# Fitting a nanobody to YgiN, residue by residue

A glutamate sits on a strand of the actinomycete quinol monooxygenase YgiN, a negative charge in a site rich in oily side chains. Every structure here is computed, and every effect on binding reflects a prediction model's assessment of the interface, not a measurement.

Target: MPYGYIGSMKVKPGHRDDVLNILLNSAEGLRKVGCDPYVVCVSNADDVTILVSEVWQSKEKHDASLQLPETKAAISNAMPMLTGEFTRQEVTVDGRPPRLSPATTGSTARRA

Starting nanobody: EVQLVESGGGVVQPGGSLRLSCAASGFTLDDYWLYWYRQAAGIERELIASISTNGTADYVKSVKGRFTISRDNSENTMYLQMNSLRAEDTGLYYCATVNTTGHISGLQLHWGQGTLVTVSS

This is the structural model for those sequences.
Amino acid sequence: MPYGYIGSMKVKPGHRDDVLNILLNSAEGLRKVGCDPYVVCVSNADDVTILVSEVWQSKEKHDASLQLPETKAAISNAMPMLTGEFTRQEVTVDGRPPRLSPATTGSTARRA
Amino acid sequence: EVQLVESGGGVVQPGGSLRLSCAASGFTLDDYWLYWYRQAAGIERELIASISTNGTADYVKSVKGRFTISRDNSENTMYLQMNSLRAEDTGLYYCATVNTTGHISGLQLHWGQGTLVTVSS
Repeated sequence: MPYGYIGSMKVKPGHRDDVLNILLNSAEGLRKVGCDPYVVCVSNADDVTILVSEVWQSKEKHDASLQLPETKAAISNAMPMLTGEFTRQEVTVDGRPPRLSPATTGSTARRA
Repeated sequence: EVQLVESGGGVVQPGGSLRLSCAASGFTLDDYWLYWYRQAAGIERELIASISTNGTADYVKSVKGRFTISRDNSENTMYLQMNSLRAEDTGLYYCATVNTTGHISGLQLHWGQGTLVTVSS
């Protein structure tokens, strides 16, 4: 059963790009252990809020990932740059739309 | 059962001092980041102090130099020493913890129930 949540965090002034880099560098490792999609967003309402949506193949895979050294390292590196203002909401994953197919655009005539 | 219980609030005159305690049960504080928040009437709850797992403290400008956050892992307790109290420090004070055994994207605060501090003449 898929396991999902949407979380948010606030960075200390000037640190949003640093924390974004930590989150984005985690993406491939999380995919390998069962997290797909993994979507990292910034709020348009301010310059300090990051939002992340995660979908895991199962809760068991999510829970196992918490013990990985890279998970612990990401927290250790990011926490000093965060204000401590976190939100988290677990969600039921009801579906996701199929990806758009690129195969119907057979031409590469955009050669200049 | 995971619990945080604040104590030490009360009524104090301007310029006075109070020491708040936050006792944890059902888990150990050793690997948790710890926070104090406060909420005055009609205002959103605000972060005022934090302390990392290794004891590094940070404060908002309005309390820096007057308040000291500390932790005692052997007593499973966090403290806030509040000195030079002002009327604007009146409010409900909450402790909170962050369970760092998750992904950064899934961090969640665990809250105490609050202790009331009233600074008045």

Numbering runs sequentially along each chain, not by an antibody scheme. That glutamate is target Glu54, and the binder's CDR3 loop makes most of the starting contacts.

## 1. Val98 to Tyr, Thr100 to Val, Ser105 to Arg

These replacements are predicted to impair binding severely. Originally, binder Val98 touches target Phe86, Thr100 touches target Ile75, and Ser105 hydrogen-bonds to target Tyr5 and Glu54. The variant has no reliable pose, perhaps because tyrosine or arginine crowds the site.

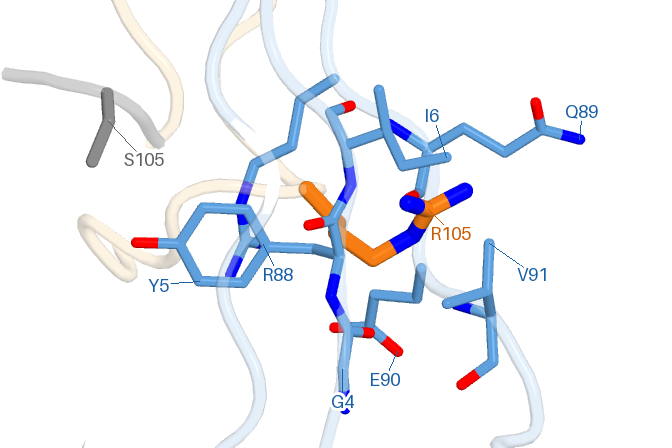
Ser105 to Arg overlaid on the earlier pose, with the old side chain gray, the new orange, and target residues including Tyr5 and Arg88 blue. Throughout, dashed lines are the polar contacts of just the one model drawn; the text follows the consensus of the predictions, so the two can differ.

## 2. Trp33 to Glu, Gly102 to Trp

Predicted binding is about unchanged. Binder position 33 loses target Met79 and Pro80, while the new Trp102 reaches target Tyr3, Tyr5, His62 and Arg88. The pose shifts, breaking binder Asp58's salt bridge to target Lys12. Gains may offset losses, and neither replacement is kept.

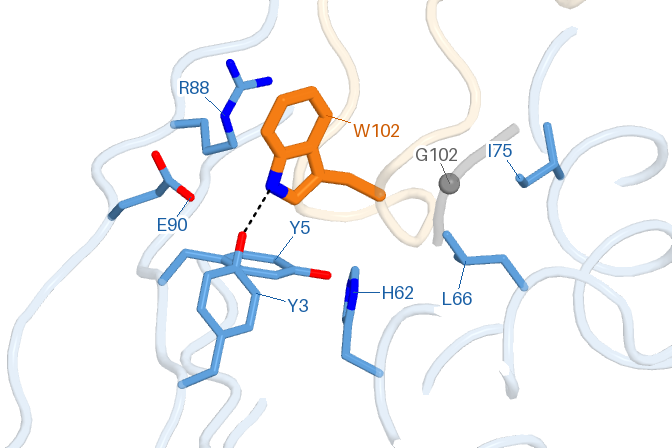
Gly102 to Trp, with target Tyr3, Tyr5, His62 and Arg88.

## 3. His103 to Arg

This variant comes out ahead in the prediction and becomes the best design so far. Like histidine, arginine lies against target Trp56 and Leu66 and hydrogen-bonds to Ser65. Longer and positively charged, it adds a salt bridge to target Glu54 and a hydrogen bond to Thr71, which probably explain the gain.

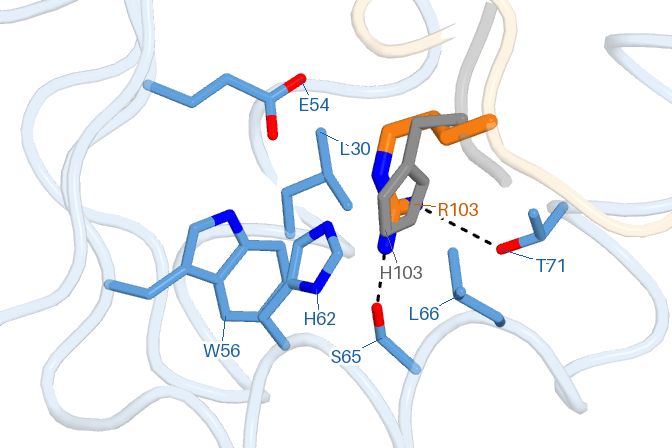
His103 to Arg, with target Glu54, Trp56, Ser65 and Thr71.

## 4. Gly102 to Ile, Arg103 to Leu, Ser105 to Trp

The prediction puts this trio far behind, with no dependable pose. Binder Gly102 only grazed the target, but leucine cannot reproduce Arg103's salt bridge, and tryptophan may not fit where serine met target Val52.

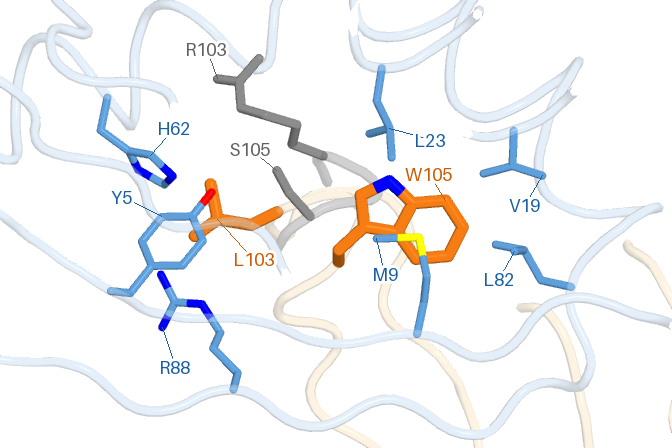
Arg103 to Leu and Ser105 to Trp overlaid on the earlier pose, with target Tyr5, Met9 and His62.

## 5. Trp33 to Val, Gly106 to Met

Modelled binding suffers greatly. Binder Val33 keeps target Met79 but loses Pro80. Binder Met106 trades glycine's backbone hydrogen bond with target Arg88 for one with Tyr5, and leans on target His62 and Leu66. The lost aromatic surface or a rearranged loop could be responsible.

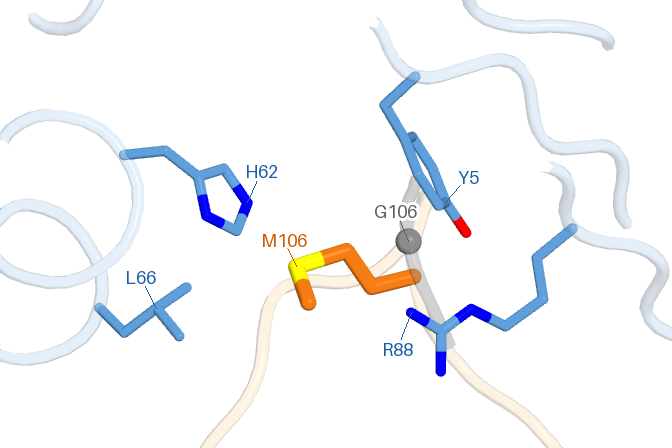
Gly106 to Met, with target Tyr5, His62, Leu66 and Arg88.

## 6. Asn54 to Glu, Thr100 to Val, Leu109 to Pro

Together these are predicted to improve binding, and all carry forward. Binder Thr100 only brushed target Ile75, whereas valine settles against Ile75 and Met79, an oily patch that plausibly prefers a methyl to a hydroxyl. Binder Pro109 retains target Phe86, and the binder's own position 54 makes no lasting contact either way. Individual credit remains uncertain.

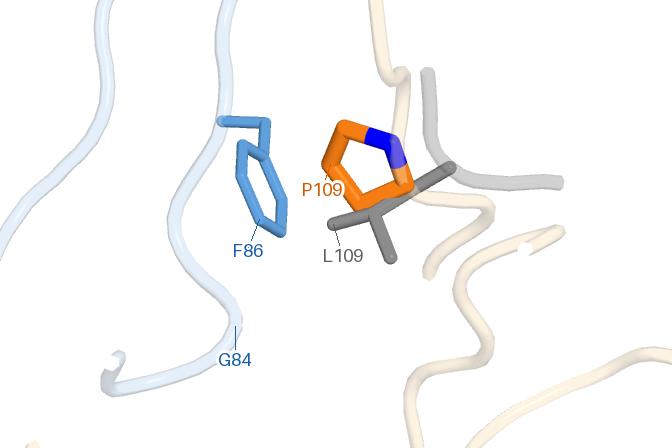
Leu109 to Pro, with target Gly84 and Phe86.

## 7. Thr101 to Asn, Ser105 to Gly

The pair comes out ahead in the prediction, giving the best design so far. Glycine gives up serine's hydrogen bonds to target Tyr5 and Glu54, while binder position 101 still just grazes target Leu66. Elsewhere, binder Tyr37 gains a hydrogen bond to the backbone of target Glu85. Glycine might let the loop settle, but the local contacts do not explain the gain.

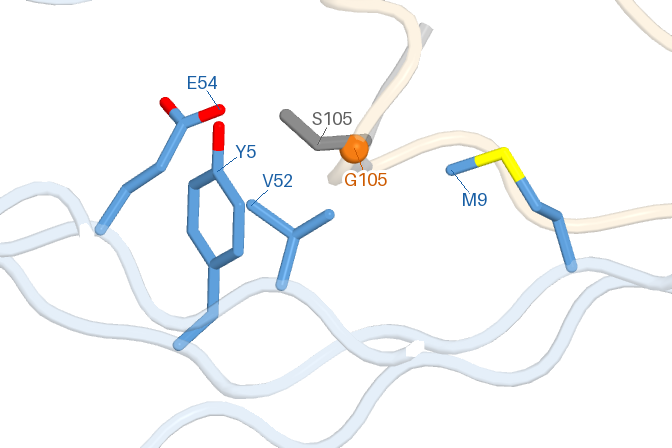
Ser105 to Gly, with target Tyr5, Met9, Val52 and Glu54.

## 8. Tyr35 to Arg, Gly105 to Ser

Predicted binding drops sharply. Serine recovers its hydrogen bonds, and binder position 35 exchanges packing against target Thr83 and Gly84 for hydrogen bonds to the backbone of Met79 and Leu82. Binder Tyr37, Leu47 and Val100 all lose contacts. Since earlier designs accommodated serine, arginine is the likelier cause.

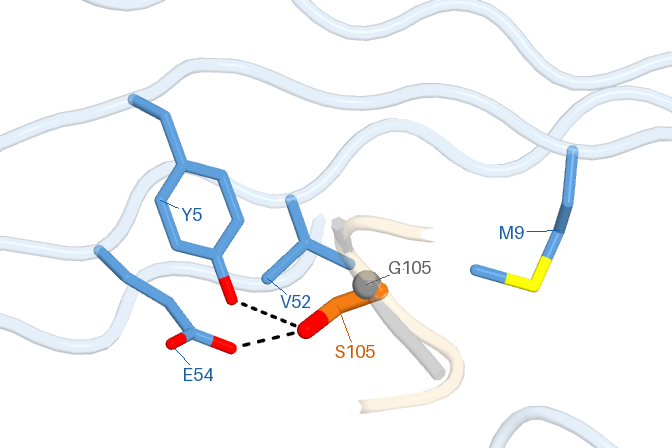
Gly105 to Ser, with target Tyr5, Met9, Val52 and Glu54.

## 9. Trp33 to Val, Val98 to Ile, Asn101 to Ile

This variant falls far behind in the prediction and cannot be placed reliably. Binder Trp33 and Val98 both touched target Met79, so shrinking one and enlarging the other may spoil a shared fit. Binder Asn101 had little contact to lose.

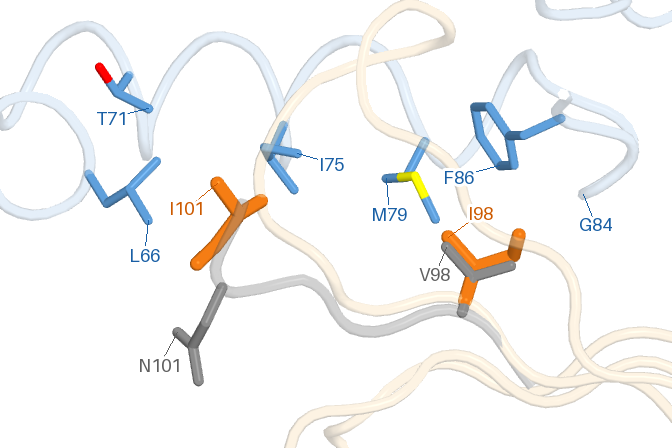
Val98 to Ile and Asn101 to Ile overlaid on the earlier pose, with target Leu66, Met79 and Phe86.

## 10. Asp58 to Ser, Ile104 to Arg

These replacements are predicted to impair binding greatly, leaving no trustworthy pose. Serine cannot form binder Asp58's salt bridge to target Lys12. Binder Ile104 nestled among target Met9, Leu23, Ile75, Ala78 and Leu82, where burying a charge is probably costly.

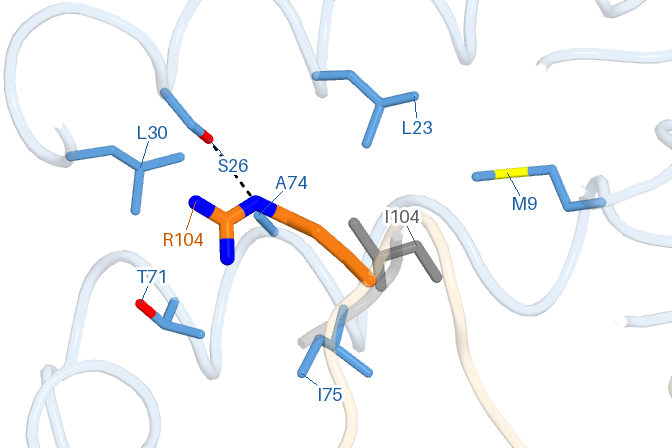
Ile104 to Arg, with target Met9, Leu23 and Ile75.

## 11. Ile104 to Tyr, Pro109 to Ile

The computed result is much worse than the best design so far. Binder Tyr104 still touches target Met9, Leu23 and Ile75 but loses Ala78 and Leu82. The pose shifts, with binder position 109 leaving target Phe86 for Met79 and Leu82, and binder Trp33 losing its usual partners. Tyrosine may be too bulky for the pocket.

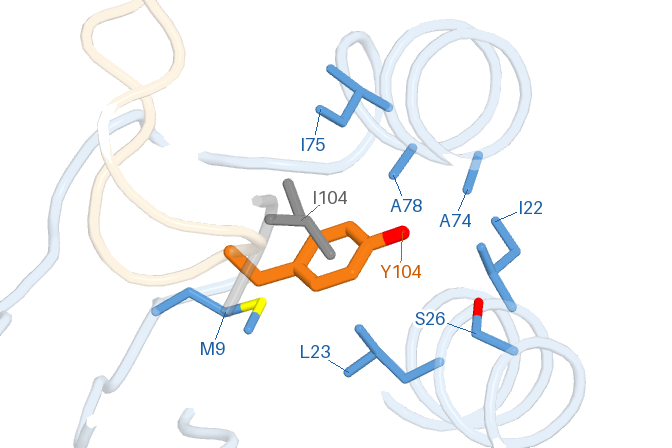
Ile104 to Tyr, with target Met9, Leu23, Ile75 and Ala78.

## 12. Leu34 to Met, Ile104 to Leu

The prediction is roughly level, and neither replacement is kept. Leucine, as oily and as large as isoleucine, fills much the same pocket among target Met9, Leu23, Ile75 and Ala78. Binder position 34 has no steady contact before or after.

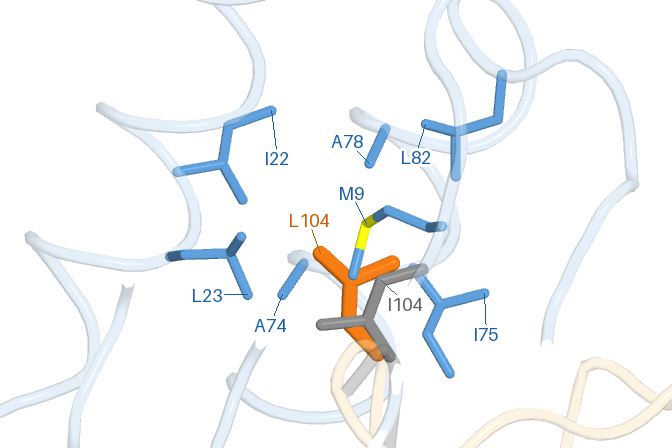
Ile104 to Leu, with target Met9, Leu23, Ala74 and Ile75.

## 13. Asp58 to Leu, Ile104 to Val, Gly105 to Arg

Binding is predicted to weaken markedly, and no convincing pose emerges. The variant removes target Lys12's charged partner, shortens the pocket-filling side chain, and puts arginine where glycine skimmed the target's strands. Any of these could contribute.

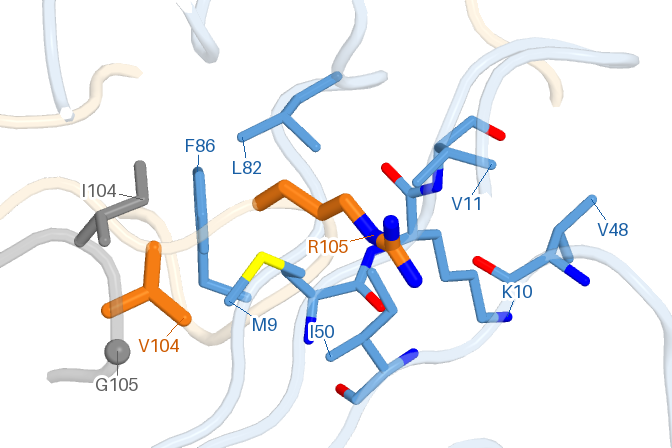
Ile104 to Val and Gly105 to Arg overlaid on the earlier pose, with target Met9, Leu82 and Phe86.

## 14. Arg103 to Thr, Gly105 to Ala, Leu107 to Pro

This combination lands far behind in the prediction, without a reliable pose. Threonine lacks the reach and charge to pair with target Glu54. Alanine and proline may also constrain the loop, where binder Leu107 rested on target Phe86.

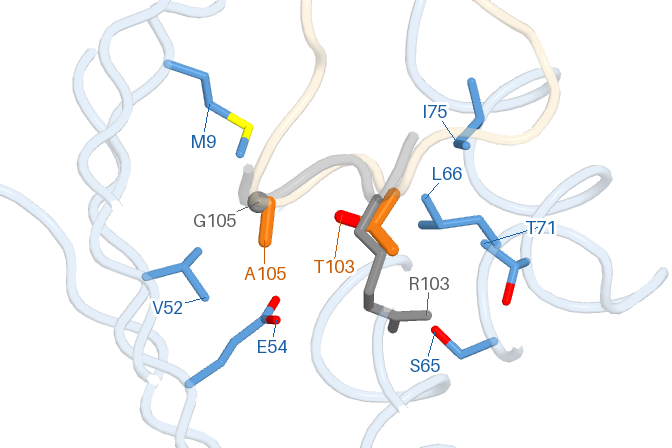
Arg103 to Thr and Gly105 to Ala, with target Val52, Glu54 and Ser65.

## 15. Arg103 to Val

This replacement alone is predicted to impair binding severely. The pose becomes uncertain. Short, nonpolar valine can supply neither the salt bridge to target Glu54 nor the hydrogen bonds to Ser65 and Thr71, suggesting that this position anchors the loop.

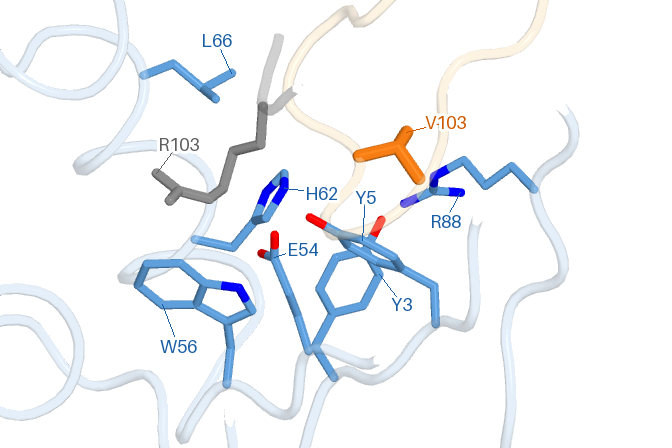
Arg103 to Val overlaid on the earlier pose, with target Glu54, Trp56 and His62.

## 16. Leu34 to Ala, Pro109 to Ile

The pair is predicted to improve binding, and both are kept. Proline simply rested on target Phe86, whereas Ile109 forms a backbone-to-backbone hydrogen bond with it and touches target Gly84 and Glu85. Isoleucine has the backbone NH that proline lacks, a plausible advantage. Binder Ala34 makes no steady contact but could act indirectly.

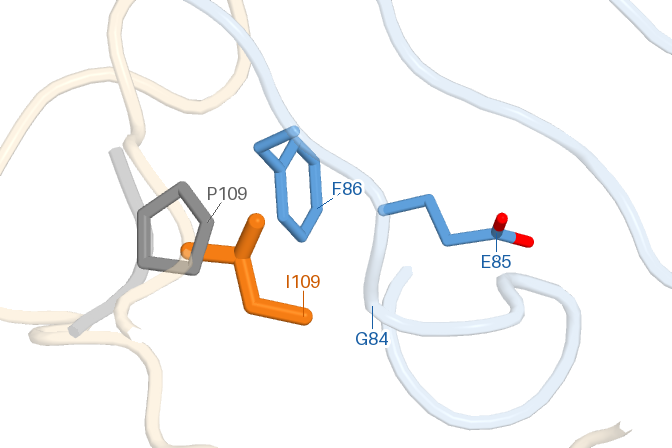
Pro109 to Ile, with target Gly84, Glu85 and Phe86.

## What this target wants

Variant 16 is the best overall, far ahead of the start in the prediction and with a confidently modelled interface. It carries the replacements Ala34, Glu54, Val100, Asn101, Arg103, Gly105 and Ile109.

Final nanobody: EVQLVESGGGVVQPGGSLRLSCAASGFTLDDYWAYWYRQAAGIERELIASISTEGTADYVKSVKGRFTISRDNSENTMYLQMNSLRAEDTGLYYCATVNVNGRIGGLQIHWGQGTLVTVSS

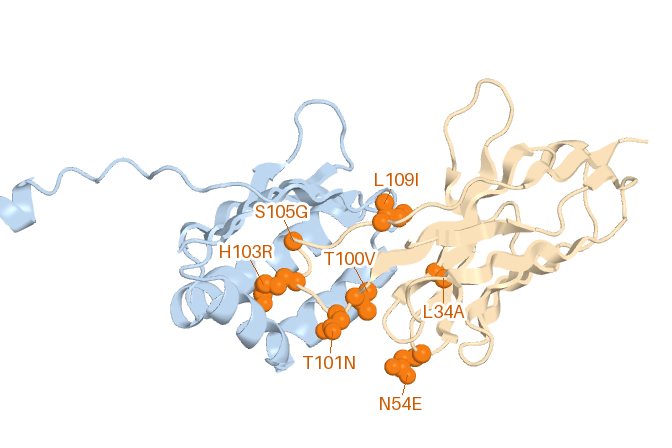
The final complex, with the target pale blue, the binder pale orange, and side chains that differ from the start as orange spheres.

The predictions most clearly favor arginine at binder position 103, reaching target Glu54, Ser65 and Thr71. Beside it, they favor isoleucine or leucine at 104 for the oily pocket around target Leu23, Ile75 and Ala78.

Other preferences rest on combined replacements and are less certain. The predictions favor small binder residues at 105 and 106, valines at 98 and 100 against target Phe86 and Ile75 respectively, and isoleucine at 109 pairing with the target backbone. Outside CDR3, they favor keeping binder Trp33 on target Met79 and Pro80, binder Tyr35 on target Thr83 and Gly84, and binder Asp58 opposite target Lys12.

They argue against short, uncharged side chains at binder position 103 and, more tentatively, against charge or an aromatic ring at 104, bulk at 105 or 106, and arginine at 35.